# Substitutions in a minibinder against a PIN-family toxin

The starting design was a helical minibinder of 70 residues with no reliably predicted way of sitting on its target, the PIN-family toxin component of a toxin-antitoxin system from Bdellovibrionales.

Target sequence: MIRAVVDTNITVSALLFGGLPLKVVQAALSKKFIWVTSPFLIEEAERVMSSDKFGLTAHEMKTLTSPIFSIAEIVIPTQTINAIPRCPADNRVLECAVEGKCTYIVSGDRRDLLVLKKFQNVDIITARQFMDRI

Starting binder: NLLMEILKLMKEYSESNREIMAEVLVNIYFIGDFEEARRLIERLKEKGVEEEALNILRELVEEIEREVEQ

Predicted structure:
Amino acid sequence: MIRAVVDTNITVSALLFGGLPLKVVQAALSKKFIWVTSPFLIEEAERVMSSDKFGLTAHEMKTLTSPIFSIAEIVIPTQTINAIPRCPADNRVLECAVEGKCTYIVSGDRRDLLVLKKFQNVDIITARQFMDRI
Amino acid sequence: NLLMEILKLMKEYSESNREIMAEVLVNIYFIGDFEEARRLIERLKEKGVEEEALNILRELVEEIEREVEQ
């Protein structure tokens, strides 16, 4: 079974806007792959969604997030990774993927994560590429 | 709110139109590439998307761009 971490912006885009990122969420809900996450990534997604620019109530936010976070496999990273010093949040994505023994990181971050292409045994790919492989 | 309005309207469109609309919103809220957002809106117009939806997207571009520039 494929195991993948999805970066926060793809997660939030999926839940708020739909589109291609939503297909990634739907694939996880349909058990086509295991969505791996961590407490940090859950909290980051909730923090991003709570931004005033989206105008969500707490109830609306909970309604959108509960389905995917209820089925995700939660890991607690034990290694500290500092491969991307300018973006600590991206290091948390790498730590989660390594701890979860993931095949893929699904990312839209062209500046830091996608530029790496691969970290250890984890391929860093776009949502489009991911949907083509599952 | 305009975001919630467009999210409701998007449900009435084809999957291909909804994907472009979502890409507009990504460019507004996450990338900050307002010119790309405008280009994608014109592409929706060429695909026959109704002016009601196009105008909401245009207003969002202007509103968020103004907030970022302050």

All structures and binding effects described here were computed, not measured. Each variant was made from, and compared with, the best design so far, called the parent. Substitutions always refer to the binder.

## 1. E15Q

E15Q was predicted to diminish binding. It removed a negative charge from helix 2 while keeping a side chain of similar size. Neither design had a dependable pose, so the loss could not be traced to a contact.

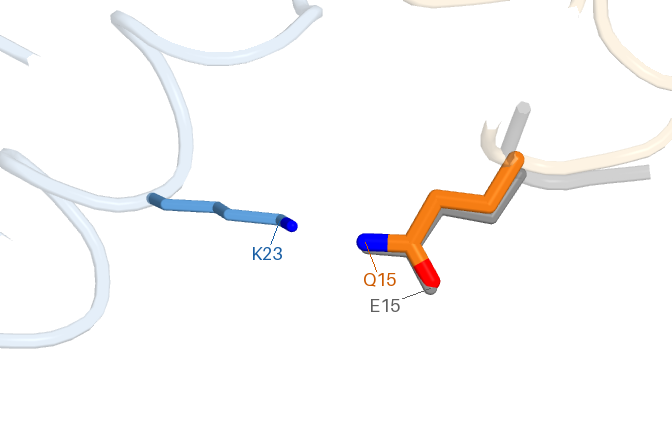
E15Q near target K23, with the old side chain in gray, the new one in orange and the target in blue. Here and below, any dashes link polar atoms that lie close in one sampled model; only those that persist from model to model count as bonds in the text.

## 2. E15K

With E15K, the modelled interaction got weaker. The binder still lacked a settled position. Since both neutralizing and reversing the charge fared poorly, an acid may be preferred here.

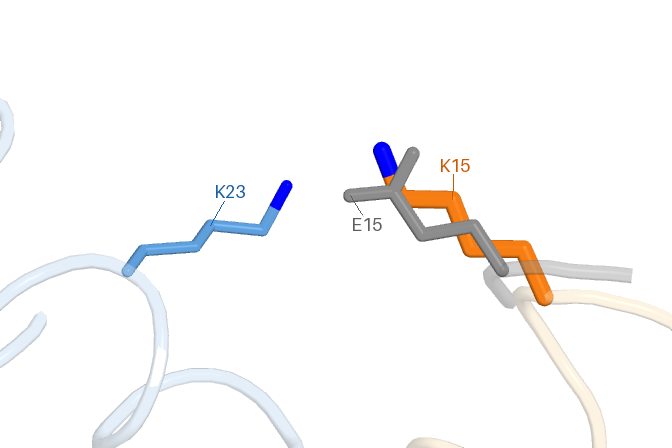
E15K, shown with target K23.

## 3. L25W

The predicted effect of L25W was negative. A bulky indole replaced a leucine in helix 2, but the placement stayed too uncertain to say what it met.

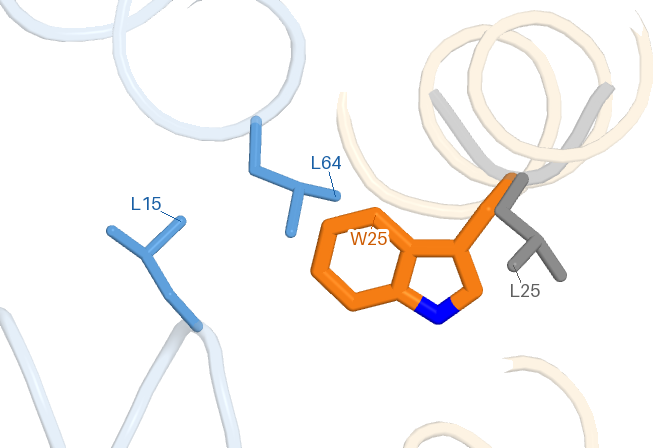
L25W with target L15 and L64, the old binder laid onto the new pose.

## 4. L7F

L7F was predicted to be damaging. Exchanging this helix 1 leucine for a larger, aromatic side chain produced no credible docking, and hence no contacts to explain the result.

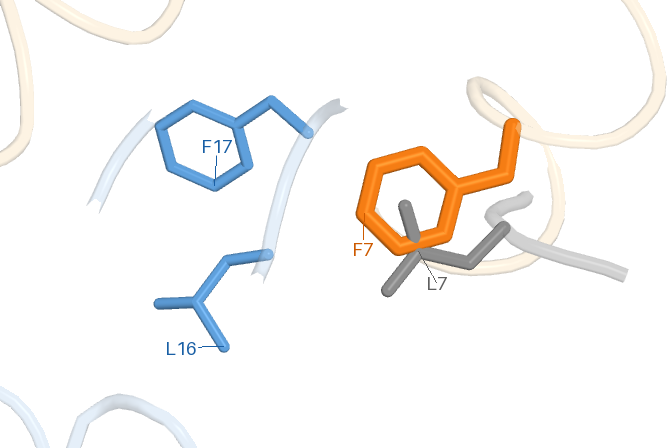
L7F beside target L16 and F17.

## 5. L3P/E19D

L3P/E19D weakened the modelled interaction. Proline can disturb the start of helix 1, and aspartate shortens the reach of an acid in helix 2. With the pose unresolved, either could have been responsible.

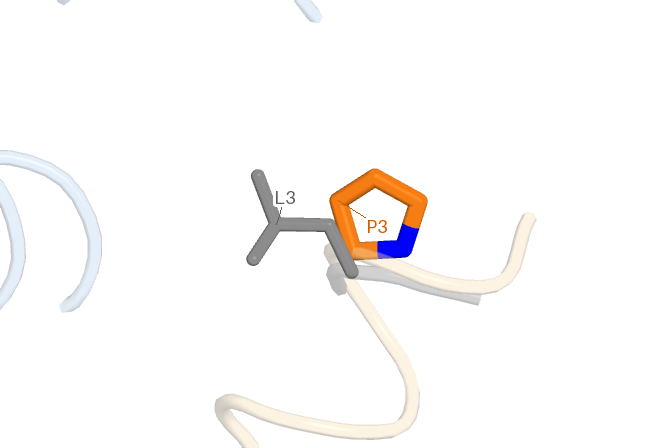
L3P, the old binder laid onto the new pose, with no target residue close enough to draw.

## 6. N1Q/L3I/Y29F

N1Q/L3I/Y29F was predicted to reduce binding. It lengthened the N-terminal amide side chain, introduced β-branching in helix 1 and removed a hydroxyl in helix 2. No trustworthy pose emerged, and the starting design remained the parent.

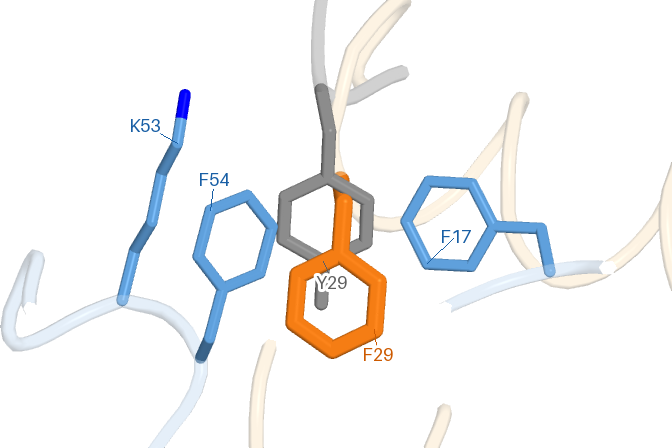
Y29F with target F17, K53 and F54.

## 7. V26A/F30L

V26A/F30L was predicted to boost binding greatly and became the parent. For the first time, the binder took up a well-defined position. In helix 2, L30 packed against target N9, V12, S13 and F17, while A26 grazed S13 and F17.

Both substitutions reduced bulk about one helical turn apart, which plausibly let this face of the helix settle against the target. Their separate contributions were not tested.

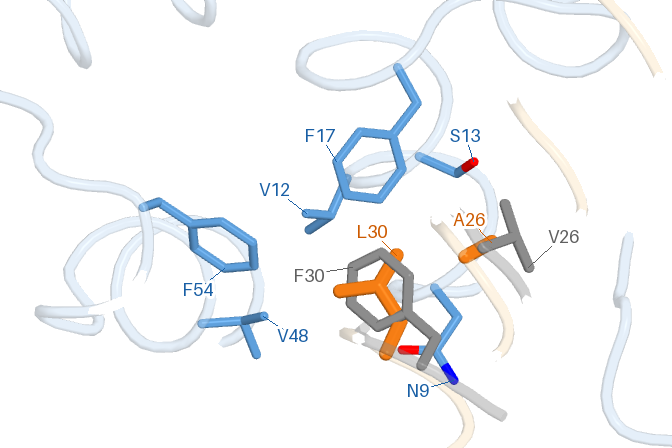
F30L and V26A among target N9, V12, S13, F17, V48 and F54.

## 8. I64E

I64E made the modelled interaction stronger and was carried forward. The isoleucine in helix 4 had made no persistent contact, whereas the glutamate formed a salt bridge with target K53. A backbone hydrogen bond from binder Y29 to that lysine disappeared, but the new charge pairing apparently outweighed it.

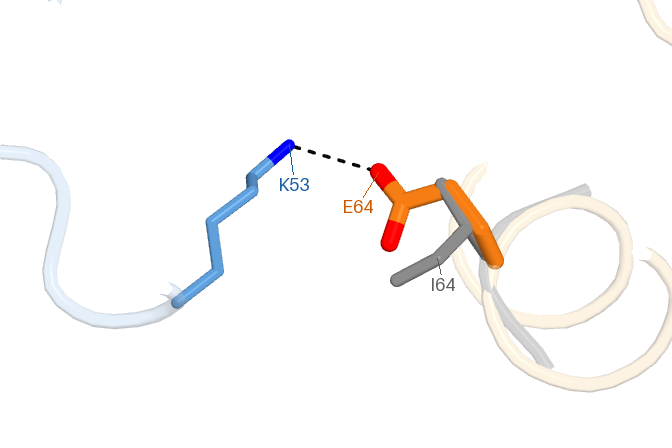
I64E and target K53.

## 9. A22V/A26H/Y29I

A22V/A26H/Y29I was predicted to be highly damaging. In helix 2, V22 extended the alanine's contact with target F17 to G18, G19 and P21. H26 pressed on target N9, I10 and S13, where alanine had only brushed the surface. I29 kept the tyrosine's packing on target F17 and F54 but lost K53. Binder I31 gained packing on target N9, while binder E19 lost it on G19.

The added bulk may have shifted a closely fitted helix, although losing the aromatic ring could also have mattered.

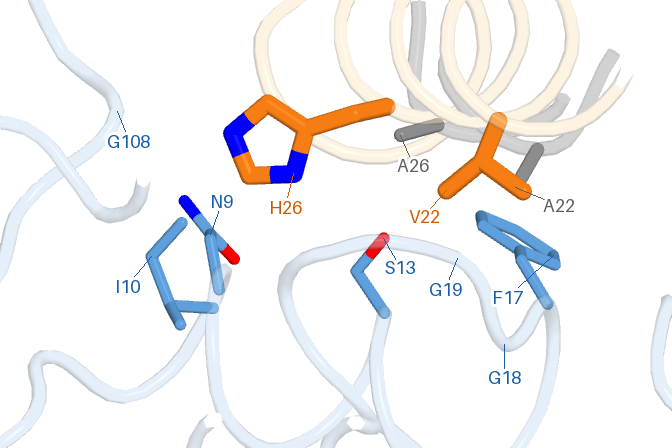
A22V and A26H facing target N9, I10, S13, F17, G18, G19 and G108.

## 10. E19K

E19K sharply diminished predicted binding. The helix 2 glutamate had rested on target G19 and formed salt bridges with K23 and R128. Lysine preserved the packing but neither ionic pairing, which suggests that the value of this position lay in its negative charge.

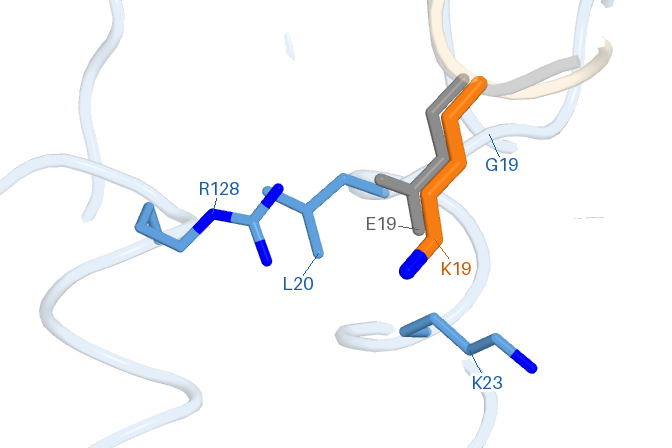
E19K near target G19, L20, K23 and R128.

## 11. Y29F/I31E/G32K

Y29F/I31E/G32K was predicted to be advantageous and became the new parent. F29 retained the tyrosine's packing on target F17, K53 and F54, so the hydroxyl appeared dispensable. At the end of helix 2, E31 turned a glancing contact with target N9 into packing and a hydrogen bond, though it lay near the like charges of target D7 and D109. K32 lightly touched target R111 from a loop where glycine had made no lasting contact.

Elsewhere, binder E36 now packed on target R110, while E64 packed on target K53 and E67 formed a salt bridge with it. The gain could not be assigned to any one substitution.

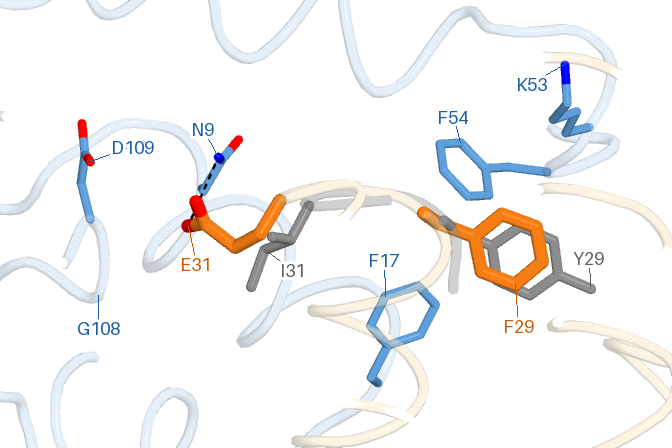
Y29F and I31E with target N9, F17, K53, F54, G108 and D109.

## 12. E59Q

E59Q was predicted to be tolerated, with essentially no change. Neither side chain at this helix 4 position engaged the target steadily, so the charge probably had little role in recognition. The parent was kept.

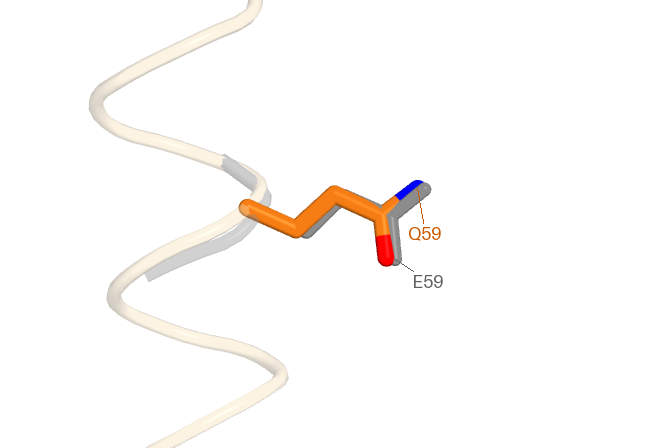
E59Q, with no target residue near enough to be drawn.

## 13. I20V/E50S

The predicted effect of I20V/E50S was neutral. Position 20 in helix 2 and position 50 in a loop had no sustained target contact before or after, which may explain why both could be shortened. Neither substitution was retained.

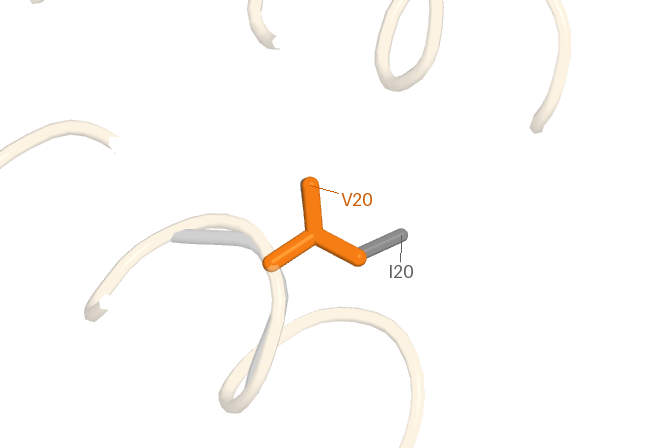
I20V, with no target residue within drawing range.

## 14. L3I/E67Y

With L3I/E67Y, the modelled interaction got much weaker. In helix 1, I3 packed on target F54 as leucine had. In helix 4, Y67 gave up the glutamate's salt bridge to target K53 and found no replacement, and binder E64 stopped packing on that lysine. Loosening around K53 is a likely cause, but L3I was also present in unfavorable variant 6 and may have contributed.

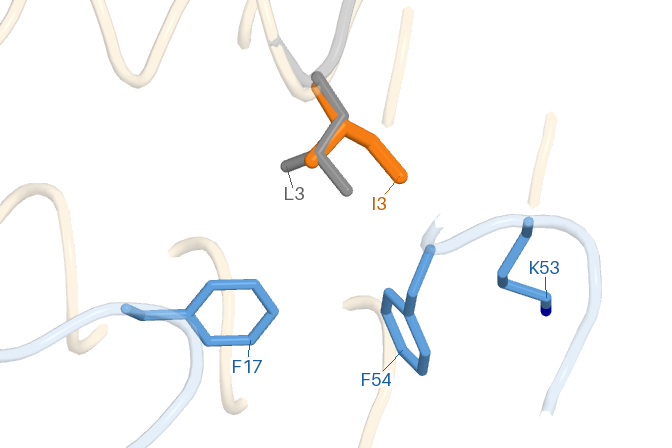
L3I alongside target F17, K53 and F54.

## 15. F29Q/E31Y

F29Q/E31Y was predicted to diminish binding. Q29 kept the ring's packing partners and added side-chain and backbone hydrogen bonds to target K53. Y31 removed the like-charge pairing and the hydrogen bond to target N9. It packed on target D7, N9, G108 and D109, and hydrogen-bonded to D7, the G108 backbone and, through its own backbone, R111.

However, binder E64 lost its packing on K53, and E67 its salt bridge. The new hydrogen bonds may not have repaid these losses or the removal of an aromatic ring from a hydrophobic patch.

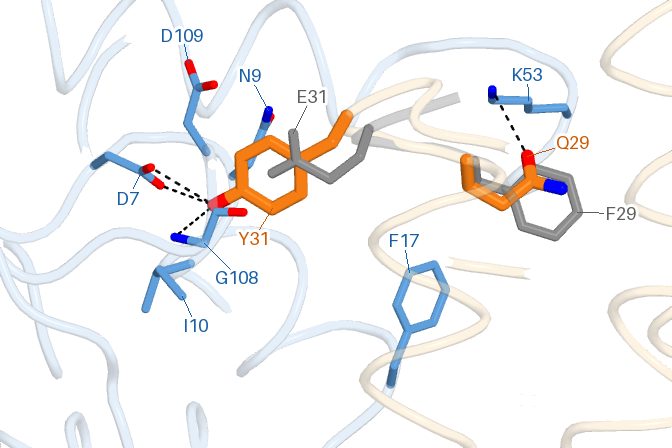
E31Y and F29Q with target D7, N9, I10, F17, K53, G108 and D109.

## 16. M10L/L25M

M10L/L25M had a strongly negative predicted effect. Position 10 in helix 1 still skimmed target F17, and position 25 in helix 2 still packed against it. These unchanged contacts did not explain the loss, though side-chain shape or packing within the binder may have mattered.

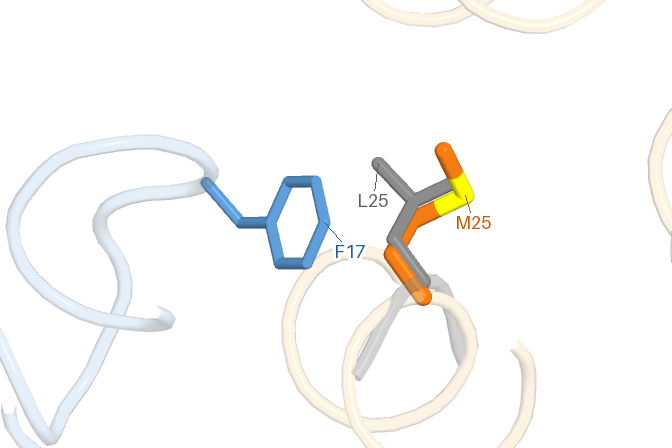
L25M next to target F17.

## 17. M4W/E19R

M4W/E19R was predicted to be severely damaging. In helix 1, W4 lost the methionine's faint contact with target F54. R19 stayed on target G19 but replaced the salt bridges to K23 and R128 with a positive charge close to K23. Binder E36 also lost its packing on target R110. Although M4W was not tested alone, the resemblance to E19K points to charge reversal as a major cause.

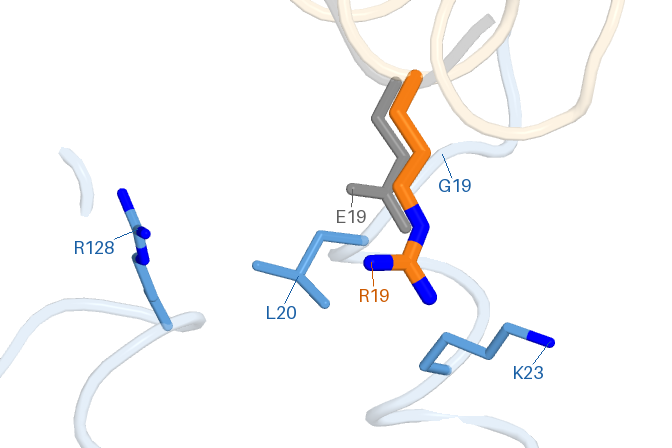
E19R with target G19, L20, K23 and R128.

## 18. E15I/N27D/L30Q

E15I/N27D/L30Q greatly weakened the modelled interaction, and the binder no longer had a defined pose. In the parent's helix 2, E15 had formed a salt bridge with target K23, N27 had just reached R110, and L30 had nestled against N9, V12, S13 and F17. Removing the ion pair and making a hydrophobic contact polar were both plausible causes, and the part played by D27 was unclear.

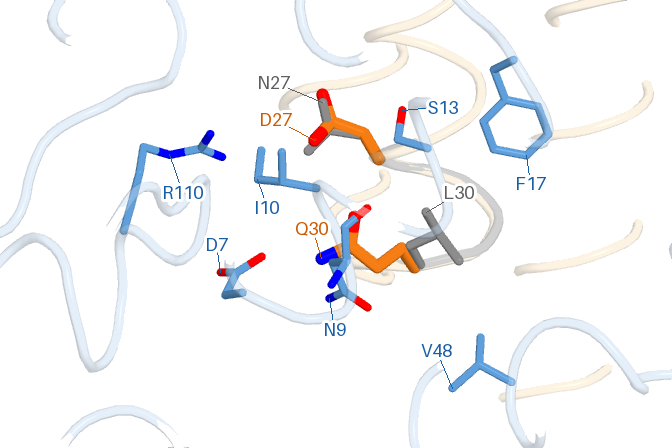
L30Q and N27D, laid onto the earlier design's pose, with target D7, N9, I10, S13, F17, V48 and R110.

## 19. L3M/E15K/E36K

L3M/E15K/E36K was predicted to diminish binding substantially. M3 kept the leucine's contact with target F54 and added F17, and binder E31 was no longer close to target D7 and D109. However, K15 replaced the salt bridge to target K23 with a like-charge encounter. In helix 3, K36 put a positive charge beside target R110, where glutamate had packed. Repulsion probably outweighed any gains, consistent with the earlier E15K result.

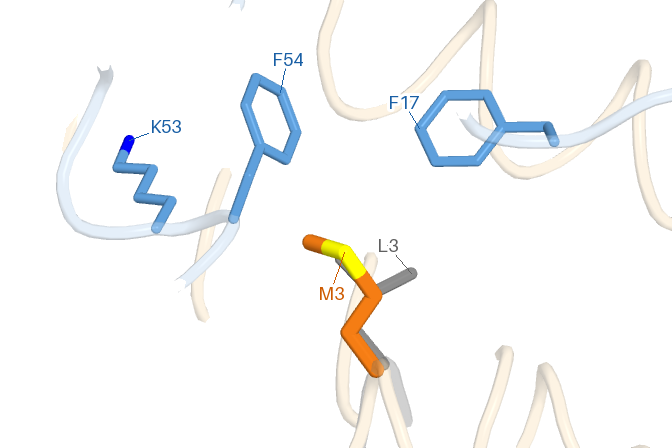
L3M near target F17, K53 and F54.

## The resulting design

The best design was variant 11, carrying V26A/Y29F/F30L/I31E/G32K/I64E. It had a confidently modelled interface and was predicted to bind far better than the starting design.

Final binder: NLLMEILKLMKEYSESNREIMAEVLANIFLEKDFEEARRLIERLKEKGVEEEALNILRELVEEEEREVEQ

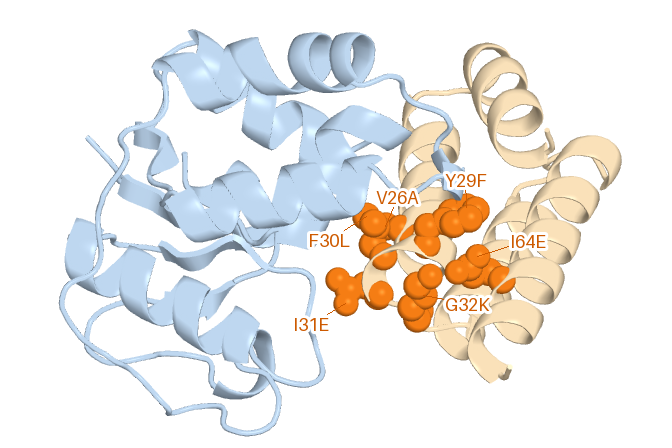
The final complex, with the target in pale blue, the binder in pale orange and side chains that differ from the start as orange spheres.

## What the target wants from a binder

The predictions favor a closely fitted hydrophobic surface over target F17 and F54. Binder L7, A22, L25, F29 and L30 covered F17, while L3 and F29 covered F54. The preferred combination had alanines at 22 and 26, an aromatic ring at 29 and leucine at 30, although these preferences came from grouped substitutions.

Around that patch, the predictions favor acids facing the target's basic residues: binder E15 at K23, E19 at K23 and R128, D33 and E36 at R110, and E64 and E67 at K53. Single substitutions gave the clearest support for glutamate at 19 and 64. Binder E31 offered a hydrogen bond to target N9, but its nearness to D7 and D109 leaves the best residue there uncertain.

The predictions argue against positive charges at binder positions 15, 19 and probably 36, added bulk at 22 and 26, and polar replacements at 29 and 30. Even conservative exchanges around target F17 deserve caution, and extra contacts did not by themselves improve predicted binding.